# An antibody Fv against the cortexillin-1 calponin-homology domain

The binder covers a mostly helical surface on the calponin-homology domain of cortexillin-1 from Dictyostelium discoideum. Here the two ends of the domain come together, presenting a patch of aromatic and aliphatic side chains bordered by arginines.

Target sequence: IVQEKAFTAWVNSVLDKRGEKISDVGKDLSDGVKLIFFLELISSKKFNKKYDFEPKARINMIQNVALALKFLDEELKIKVQGIGSEDFVDNNKKMILGFLWTLYRKYR

Starting Fv: VH: QITLKESGPTLVKPTQTLTLTCTFSGFSLSEIPIEVSWIRQPPGKALEWLASIDFNDEKDYNPSLKSRLTVTKDTSKNQVVLTMTNMDPVDTATYYCARATMDLIDYWGQGTLVTVSS VL: DIQMTQSPSSLSTSVGDRVTITCRASQDINKKLAWYQQKPGKAPKLLIYDATNLQSGVASRFSGSGSGTDFTFTISSLQPEDVATYFCQQYKSLPFTFGQGTKLEIK

Predicted complex (target, then binder):
Amino acid sequence: IVQEKAFTAWVNSVLDKRGEKISDVGKDLSDGVKLIFFLELISSKKFNKKYDFEPKARINMIQNVALALKFLDEELKIKVQGIGSEDFVDNNKKMILGFLWTLYRKYR
Amino acid sequence: QITLKESGPTLVKPTQTLTLTCTFSGFSLSEIPIEVSWIRQPPGKALEWLASIDFNDEKDYNPSLKSRLTVTKDTSKNQVVLTMTNMDPVDTATYYCARATMDLIDYWGQGTLVTVSS
Amino acid sequence: DIQMTQSPSSLSTSVGDRVTITCRASQDINKKLAWYQQKPGKAPKLLIYDATNLQSGVASRFSGSGSGTDFTFTISSLQPEDVATYFCQQYKSLPFTFGQGTKLEIK
């Protein structure tokens, strides 16, 4: 819970450069949109794949997150084990925090 | 209540290997994003960060000392172990273990003085 | 490595006085700076994190300010129990580094 607030503050410090904000890292990355923004910002690399900017259905959210994870693996060359798109969409906080910790260690 | 305590030898001879154990309570290294760090302070000098180990068994080492340091953990025993090879009198210092969250150290052990002399 | 330069190295002042200690980083560390208090024979204690945030349970007379490279730690009204060494630490980038400390004494 304190850890969630610390990660939310970090993600917001990055998203602020784009005028974006989240309230809760455990929930607000679930549709993939702000996750994609975040990855672009911390890496300074452009995300060039088409994705759904306002997904409504679970499958569209899963597709967004899958594209983000593929970008991470293929373009950024960062290996994050044990997390899948469903972990974001279903608000699996432990997995999301572990993912964010791996990125934090890389980009701090 | 979060506590950490360093244990190990207080006197080592030059060239010997130092092994220190950090035993802690009130938290677990199975929690994200918790890490345990080792820091030392030579007498009259600034603190020096040595190494960290996190819940995922990821490790970071001070580059100036990396070839001499190993950090490991036993999550079930709430212990972290620091090993430092080829000790020299300049390594005489108080050694601390500490808890960190997102690199911020928030709780320190009391420290243990390790003297390196013949 | 980011070097932390702390000033002054020692300070002697009276109960009730305002105390100011500065810390300068050799590179931009944003707000990733902590202030610690260490009394003789005791573990260091976290007072201020992220340059300005007071740690839970820490007296309100302690404060911090700054961002980038220049940081200030202030005790608004010195109390007898504040006799200690104070030091800053950056946690922006590895290796994490510390200021050399400021020994605070009462006249």

Numbering runs sequentially along each chain, rather than following an antibody scheme, and binder residues are labelled heavy or light. Every structure described here, and every gain or loss in binding, is a computational estimate rather than a measurement.

The target's nonpolar patch includes A6, F7, W10, L97, W101 and Y104. In the starting design, heavy I32 and P33 of CDR-H1 and heavy M102 of CDR-H3 rest against it. Heavy D54, E58 and D60 of CDR-H2 pair with target R105, while heavy D60 and D103 pair with target R108. Each variant is built on the working design, the best so far, beginning with this Fv.

## Heavy E31G, heavy E35M and light N53S

With heavy E31G, heavy E35M and light N53S in place, the binder is predicted to outbind the starting design. Heavy M35 lies against target W101 as the glutamate did, and a nonpolar chain plausibly suits the indole ring better than a charge. Heavy G31 grazes target K94, where the glutamate had no lasting contact, and light position 53 stays out of the interface. No single substitution can take the credit, and all three enter the working design.

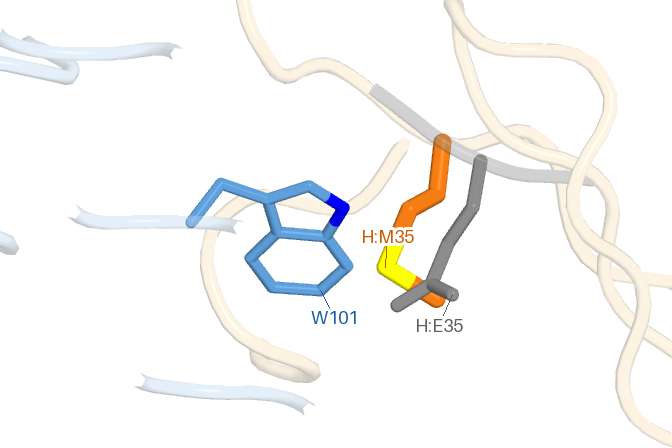
Heavy E35M beside target W101, with the old side chain in gray, the new one in orange and the target in blue. These views use one predicted model apiece and draw its polar contacts as dashes; the text counts only contacts that most of the models share.

## Heavy D54L and D106W

If we introduce heavy D54L and D106W, we see looser predicted binding. Heavy D54 hydrogen-bonds to target W101 and forms a salt bridge with target R105. Leucine touches the same residues but can offer neither polar interaction, a likely cost. Heavy W106 settles against target V2, whereas the aspartate only brushed target I1. The working design is unchanged.

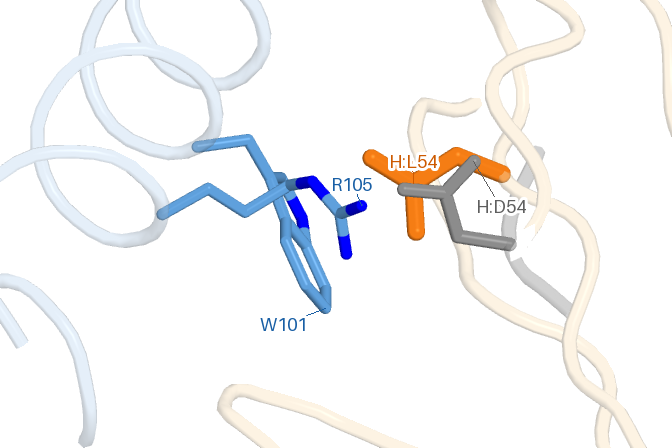
Heavy D54L with target W101 and R105.

## Heavy E58D and M102Q

What heavy E58D and M102Q do to modelled binding is reduce it, so neither is kept. Heavy M102 reaches across target A6, F7, W10, W101 and Y104. Glutamine retains the backbone hydrogen bond to target Y104 but loses the tryptophans, suggesting that an amide fits this aromatic cluster poorly. Heavy D58 gains a salt bridge to target R105 as heavy D54 loses its own.

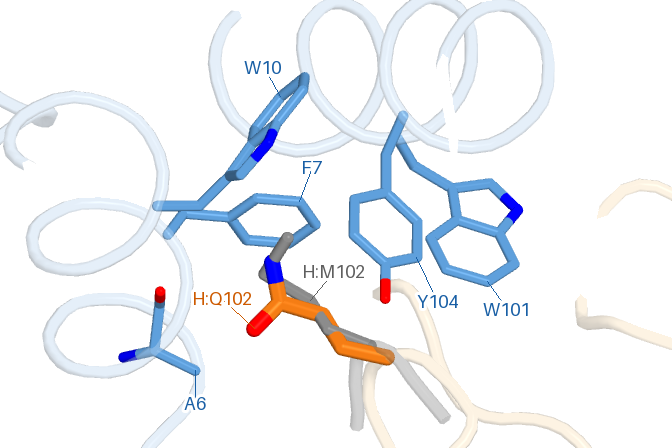
Heavy M102Q among target A6, F7, W10, W101 and Y104.

## Heavy D54Y, K59R and D60T

The variant with heavy D54Y, K59R and D60T has far lower predicted affinity than the working design and is set aside. Heavy Y54 still touches target W101, but without the hydrogen bond or the bridge to target R105. Heavy T60 gives up the bridges to target R105 and R108, and heavy R59 loses a marginal contact. Heavy M35 also leaves target W101. Removing acidic partners from the arginines probably explains much of the drop.

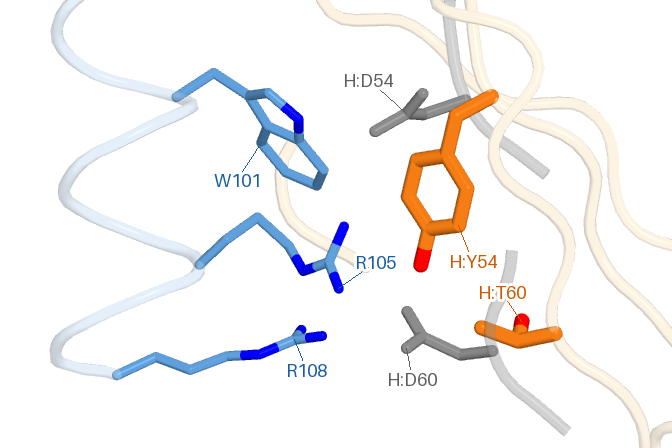
Heavy D54Y and D60T with target W101, R105 and R108.

## Heavy D54R and light Y49P

For the variant with heavy D54R and light Y49P, computed affinity declines sharply. Heavy R54 loses the aspartate's polar interactions and puts a positive charge near target R108, where repulsion is likely. The binder shifts on the target, and heavy M35 parts from target W101. Light position 49 makes no stable contact before or after, though proline could disturb the framework. Neither substitution is kept.

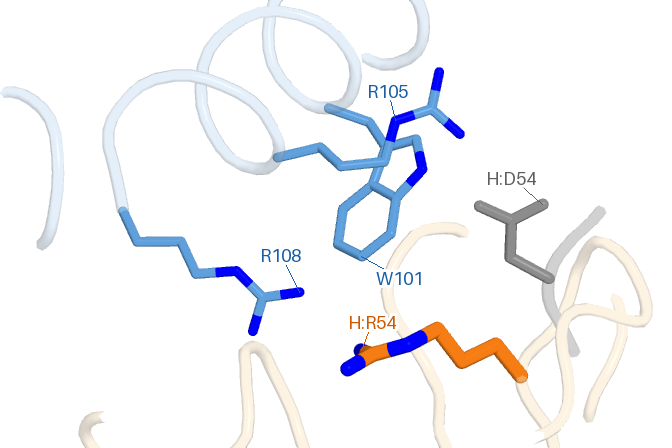
Heavy D54R with target W101, R105 and R108.

## Heavy G31E, P33M and M35E

With heavy G31E, P33M and M35E in place, the binder is predicted to fall far short of the working design, which stands. The starting glutamates return, with heavy E35 again setting a charge against target W101. Heavy M33 keeps target F7 and gains Q3, but loses the proline's contacts with target L97 and W101. Heavy M102 also slips off target W10. Poorer coverage of the nonpolar patch is a reasonable explanation.

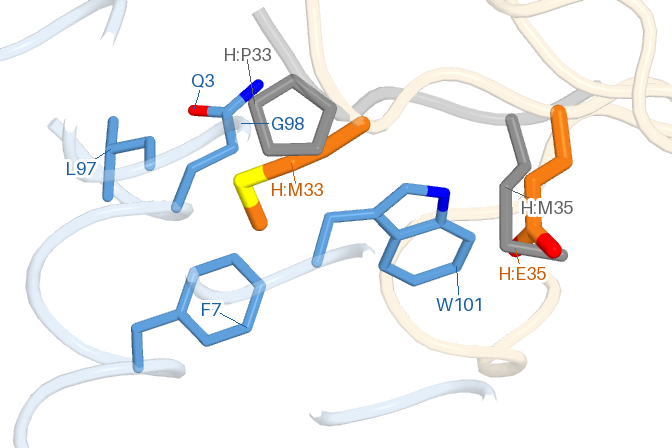
Heavy P33M and M35E with target Q3, F7, L97, G98 and W101.

## Heavy T101L, heavy D106W and light L94Q

If we introduce heavy T101L, heavy D106W and light L94Q, modelled binding loosens. Heavy L101 keeps the threonine's contact with target Q3 and adds target V2, which heavy W106 also reaches. Light position 94 only skims target R108 in either form. These contacts do not explain the loss, but they show that touching more of the target need not help. Nothing is carried forward.

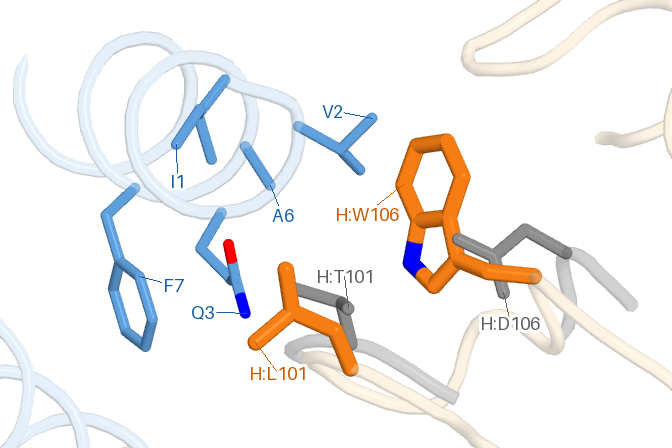
Heavy T101L and D106W with target I1, V2, Q3, A6 and F7.

## Heavy I32D, D60Q and D103V

The effect of heavy I32D, D60Q and D103V is to reduce predicted binding greatly, and they are discarded. The variant cannot be placed reliably on the target, so we reason from the old contacts. Heavy D60 bridges to target R105 and R108, while heavy D103 bridges to target R108 and hydrogen-bonds to target Y104. Neutral replacements cannot preserve that charge pairing. Heavy I32 only grazes target Q3, but an aspartate there may bring charge too near the nonpolar patch.

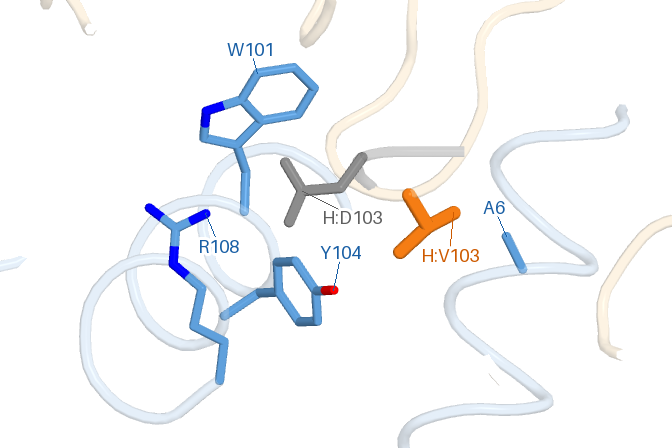
Heavy D103V with target A6, W101, Y104 and R108.

## Heavy D60N, heavy D103E and light Q55D

The variant with heavy D60N, heavy D103E and light Q55D has much lower computed affinity than the working design and is dropped. Again, no dependable bound structure emerges. The substitutions look conservative, yet heavy N60 lacks the charge that paired with the target arginines, and the longer heavy E103 may misplace its carboxylate relative to target Y104 and R108. Light Q55 had only a glancing contact with target I1, though its replacement may also contribute.

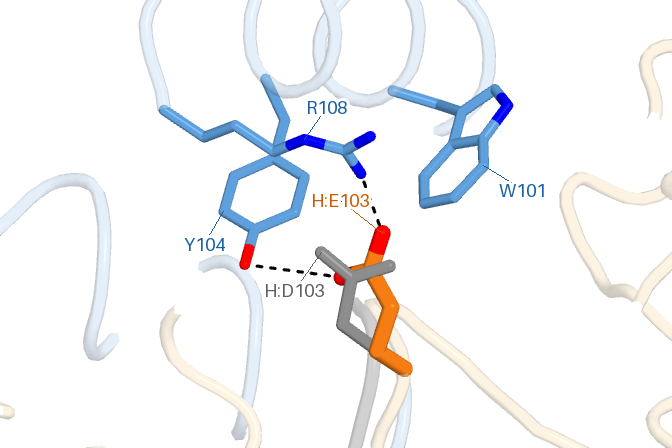
Heavy D103E with target W101, Y104 and R108.

## Heavy D54R and E58D

For the heavy D54R and E58D variant, predicted affinity declines steeply, so the working design stays. The bound arrangement is uncertain, but arginine reverses the charge that faced target R105, and aspartate shortens the heavy E58 side chain that lay against it. This loss occurs without a framework proline, strengthening the suspicion that heavy R54 is itself harmful.

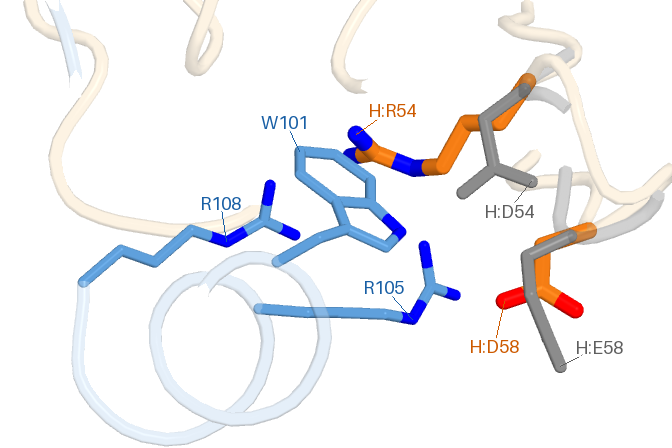
Heavy D54R and E58D with target W101, R105 and R108.

## Heavy P33D and E58Q

With heavy P33D and E58Q in place, the binder is expected to underperform the working design. Heavy D33 trades target L97 for Q3 and holds a charge beside target F7 and W101, probably an unfavorable setting. Heavy Q58 stays against target R105 and hydrogen-bonds to it, while heavy D54 loses its salt bridge. New contacts from heavy I32 to target L97, G98 and W101 do not rescue the variant, which is left behind.

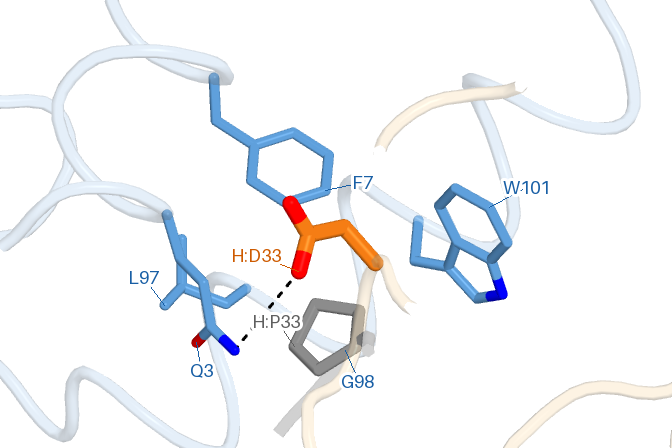
Heavy P33D with target Q3, F7, L97, G98 and W101.

## Heavy F55D, D60Y and D106F

If we introduce heavy F55D, D60Y and D106F, we see much looser predicted binding, and none is retained. There is no trustworthy model of the new contacts. The substitutions remove the heavy F55 ring from target W101, the heavy D60 charge from target R105 and R108, and an acid near target I1. The result fits the other losses involving heavy D60, without isolating that position.

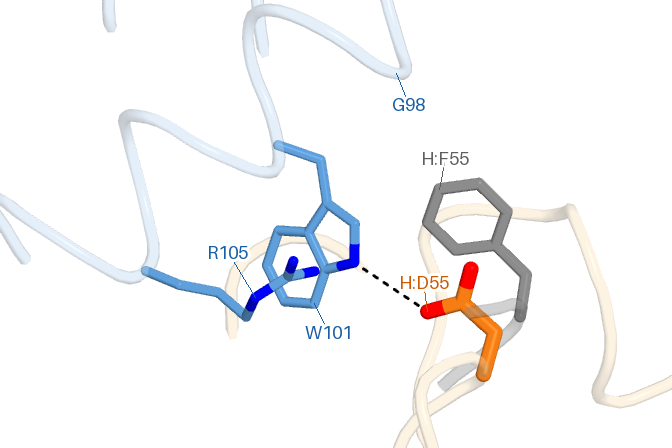
Heavy F55D with target G98, W101 and R105.

## Heavy D54Y and R99F

What heavy D54Y and R99F do to computed binding is cut it substantially. Heavy Y54 lies against target W101 and R105 and hydrogen-bonds to target R108, but the aspartate's own polar interactions are gone. As with the earlier tyrosine, heavy M35 loses target W101, hinting that the ring crowds this region. Heavy position 99 merely exchanges a faint contact with target I1 for one with Q3. The working design stands.

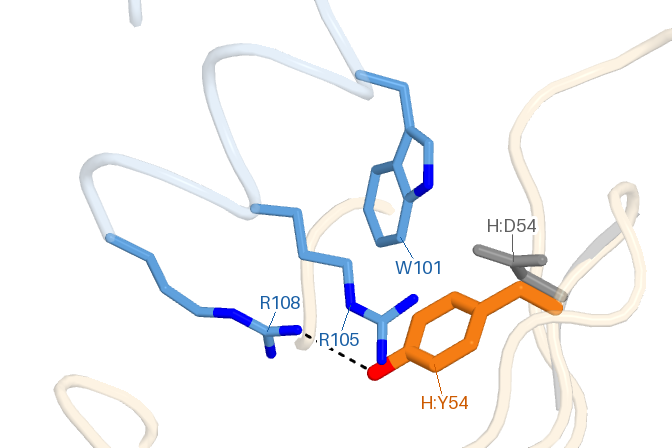
Heavy D54Y with target W101, R105 and R108.

## Heavy P33H, D54R and E58Q

The variant with heavy P33H, D54R and E58Q has far lower modelled affinity and is not adopted. Its placement is too uncertain to read contacts from. Replacing the acids with arginine and glutamine presumably makes CDR-H2 less welcoming to target R105. Histidine also adds polar bulk where heavy P33 met target F7, L97 and W101.

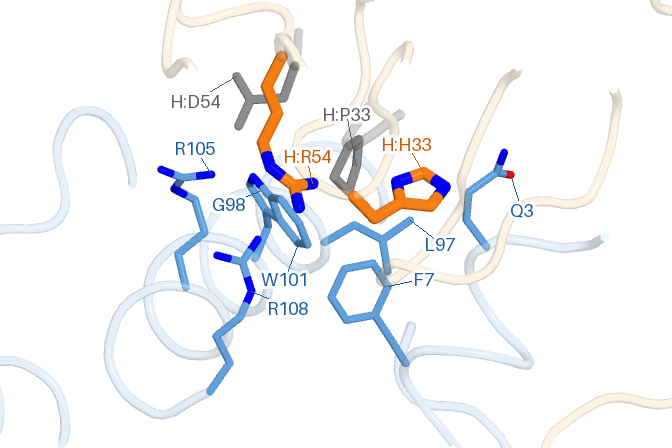
Heavy P33H and D54R, overlaid on the working design's pose, with target Q3, F7, L97, G98, W101, R105 and R108.

## Heavy I32M and P33G

For the heavy I32M and P33G variant, predicted affinity improves. The neighbors exchange roles: heavy M32 reaches target F7, L97 and G98, where isoleucine only brushed target Q3, and heavy G33 retains just a slight touch on target F7 and W101. Glycine may give the loop the room or freedom to seat the methionine. Heavy E58 gains a hydrogen bond to target W101, and the improvement comes despite heavy D54 losing its salt bridge. Both substitutions join the working design.

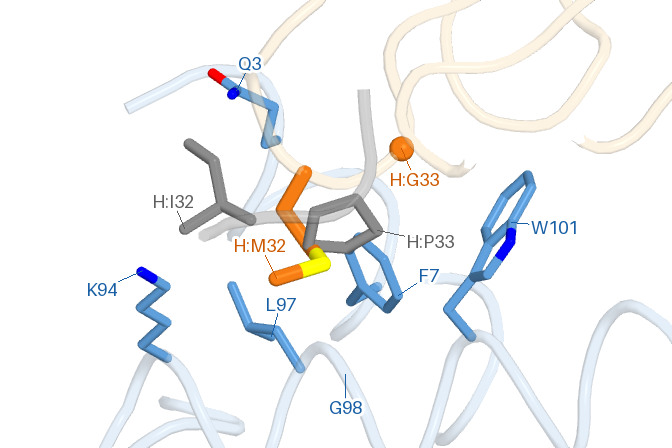
Heavy I32M and P33G with target Q3, F7, K94, L97, G98 and W101.

## Heavy F55S, heavy T101V and light K31S

With heavy F55S, heavy T101V and light K31S in place, the binder is predicted to outbind the working design. Heavy S55 gives up the phenylalanine's contact with target W101, which heavy M32 now reaches. Heavy V101 meets target I1 instead of Q3, a plausible match of aliphatic side chains. Heavy D54 regains its bridge to target R105, and heavy E58 loses its hydrogen bond to target W101. Light position 31 remains uninvolved. The contributions cannot be separated, and all three are kept.

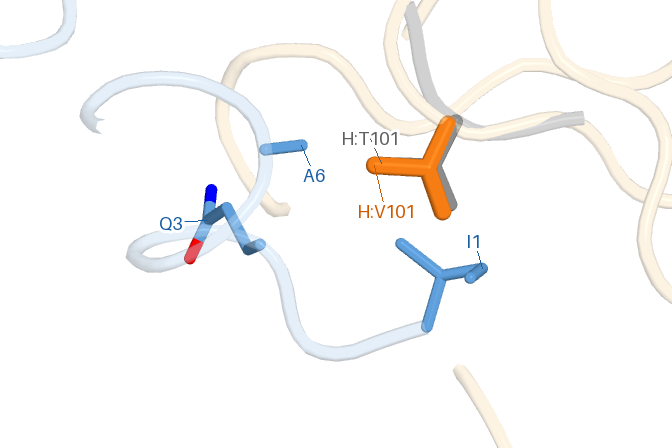
Heavy T101V with target I1, Q3 and A6.

## The resulting design

The best design overall carries heavy E31G, I32M, P33G, E35M, F55S and T101V, with light K31S and N53S. It is predicted to bind far better than the starting Fv, and its interface is modelled with confidence.

Final Fv: VH: QITLKESGPTLVKPTQTLTLTCTFSGFSLSGMGIMVSWIRQPPGKALEWLASIDSNDEKDYNPSLKSRLTVTKDTSKNQVVLTMTNMDPVDTATYYCARAVMDLIDYWGQGTLVTVSS VL: DIQMTQSPSSLSTSVGDRVTITCRASQDINSKLAWYQQKPGKAPKLLIYDATSLQSGVASRFSGSGSGTDFTFTISSLQPEDVATYFCQQYKSLPFTFGQGTKLEIK

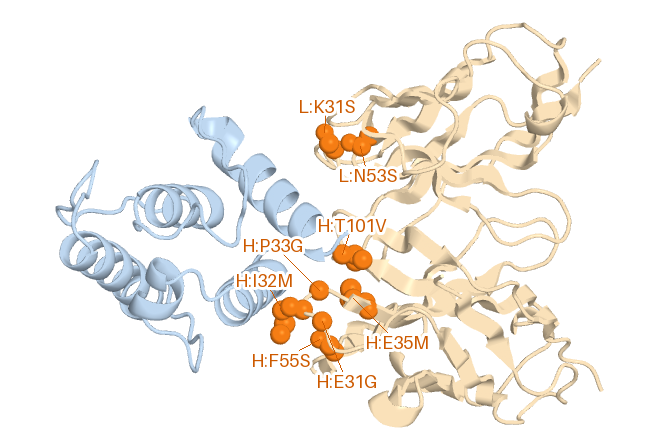
The whole final complex, with the target in pale blue, the binder in pale orange and side chains that differ from the start as orange spheres.

## What this target wants from a binder

The predictions favor flexible nonpolar side chains over the aromatic patch. Heavy M102 spans target A6, F7, W10, W101 and Y104, heavy M35 meets target W101, and heavy M32, paired with glycine at heavy 33, covers target F7, L97, G98 and W101. An aromatic ring at heavy 55 appears dispensable. At the edge, heavy V101, heavy L104 and light Y49 surround target I1, whose backbone hydrogen-bonds to heavy R99 and D106.

Opposite target R105 and R108, the predictions favor aspartates at heavy 54, 60 and 103, supported by glutamate at heavy 58. Every variant replacing one of these acids fares worse, even with a similar residue, although each carries other substitutions too. The predictions therefore argue against neutralizing these acids or putting bulk or positive charge at heavy 54. More tentatively, they disfavor aromatic residues at heavy 106, and polar or charged side chains at heavy 32, 33, 35 and 102, which face the nonpolar patch.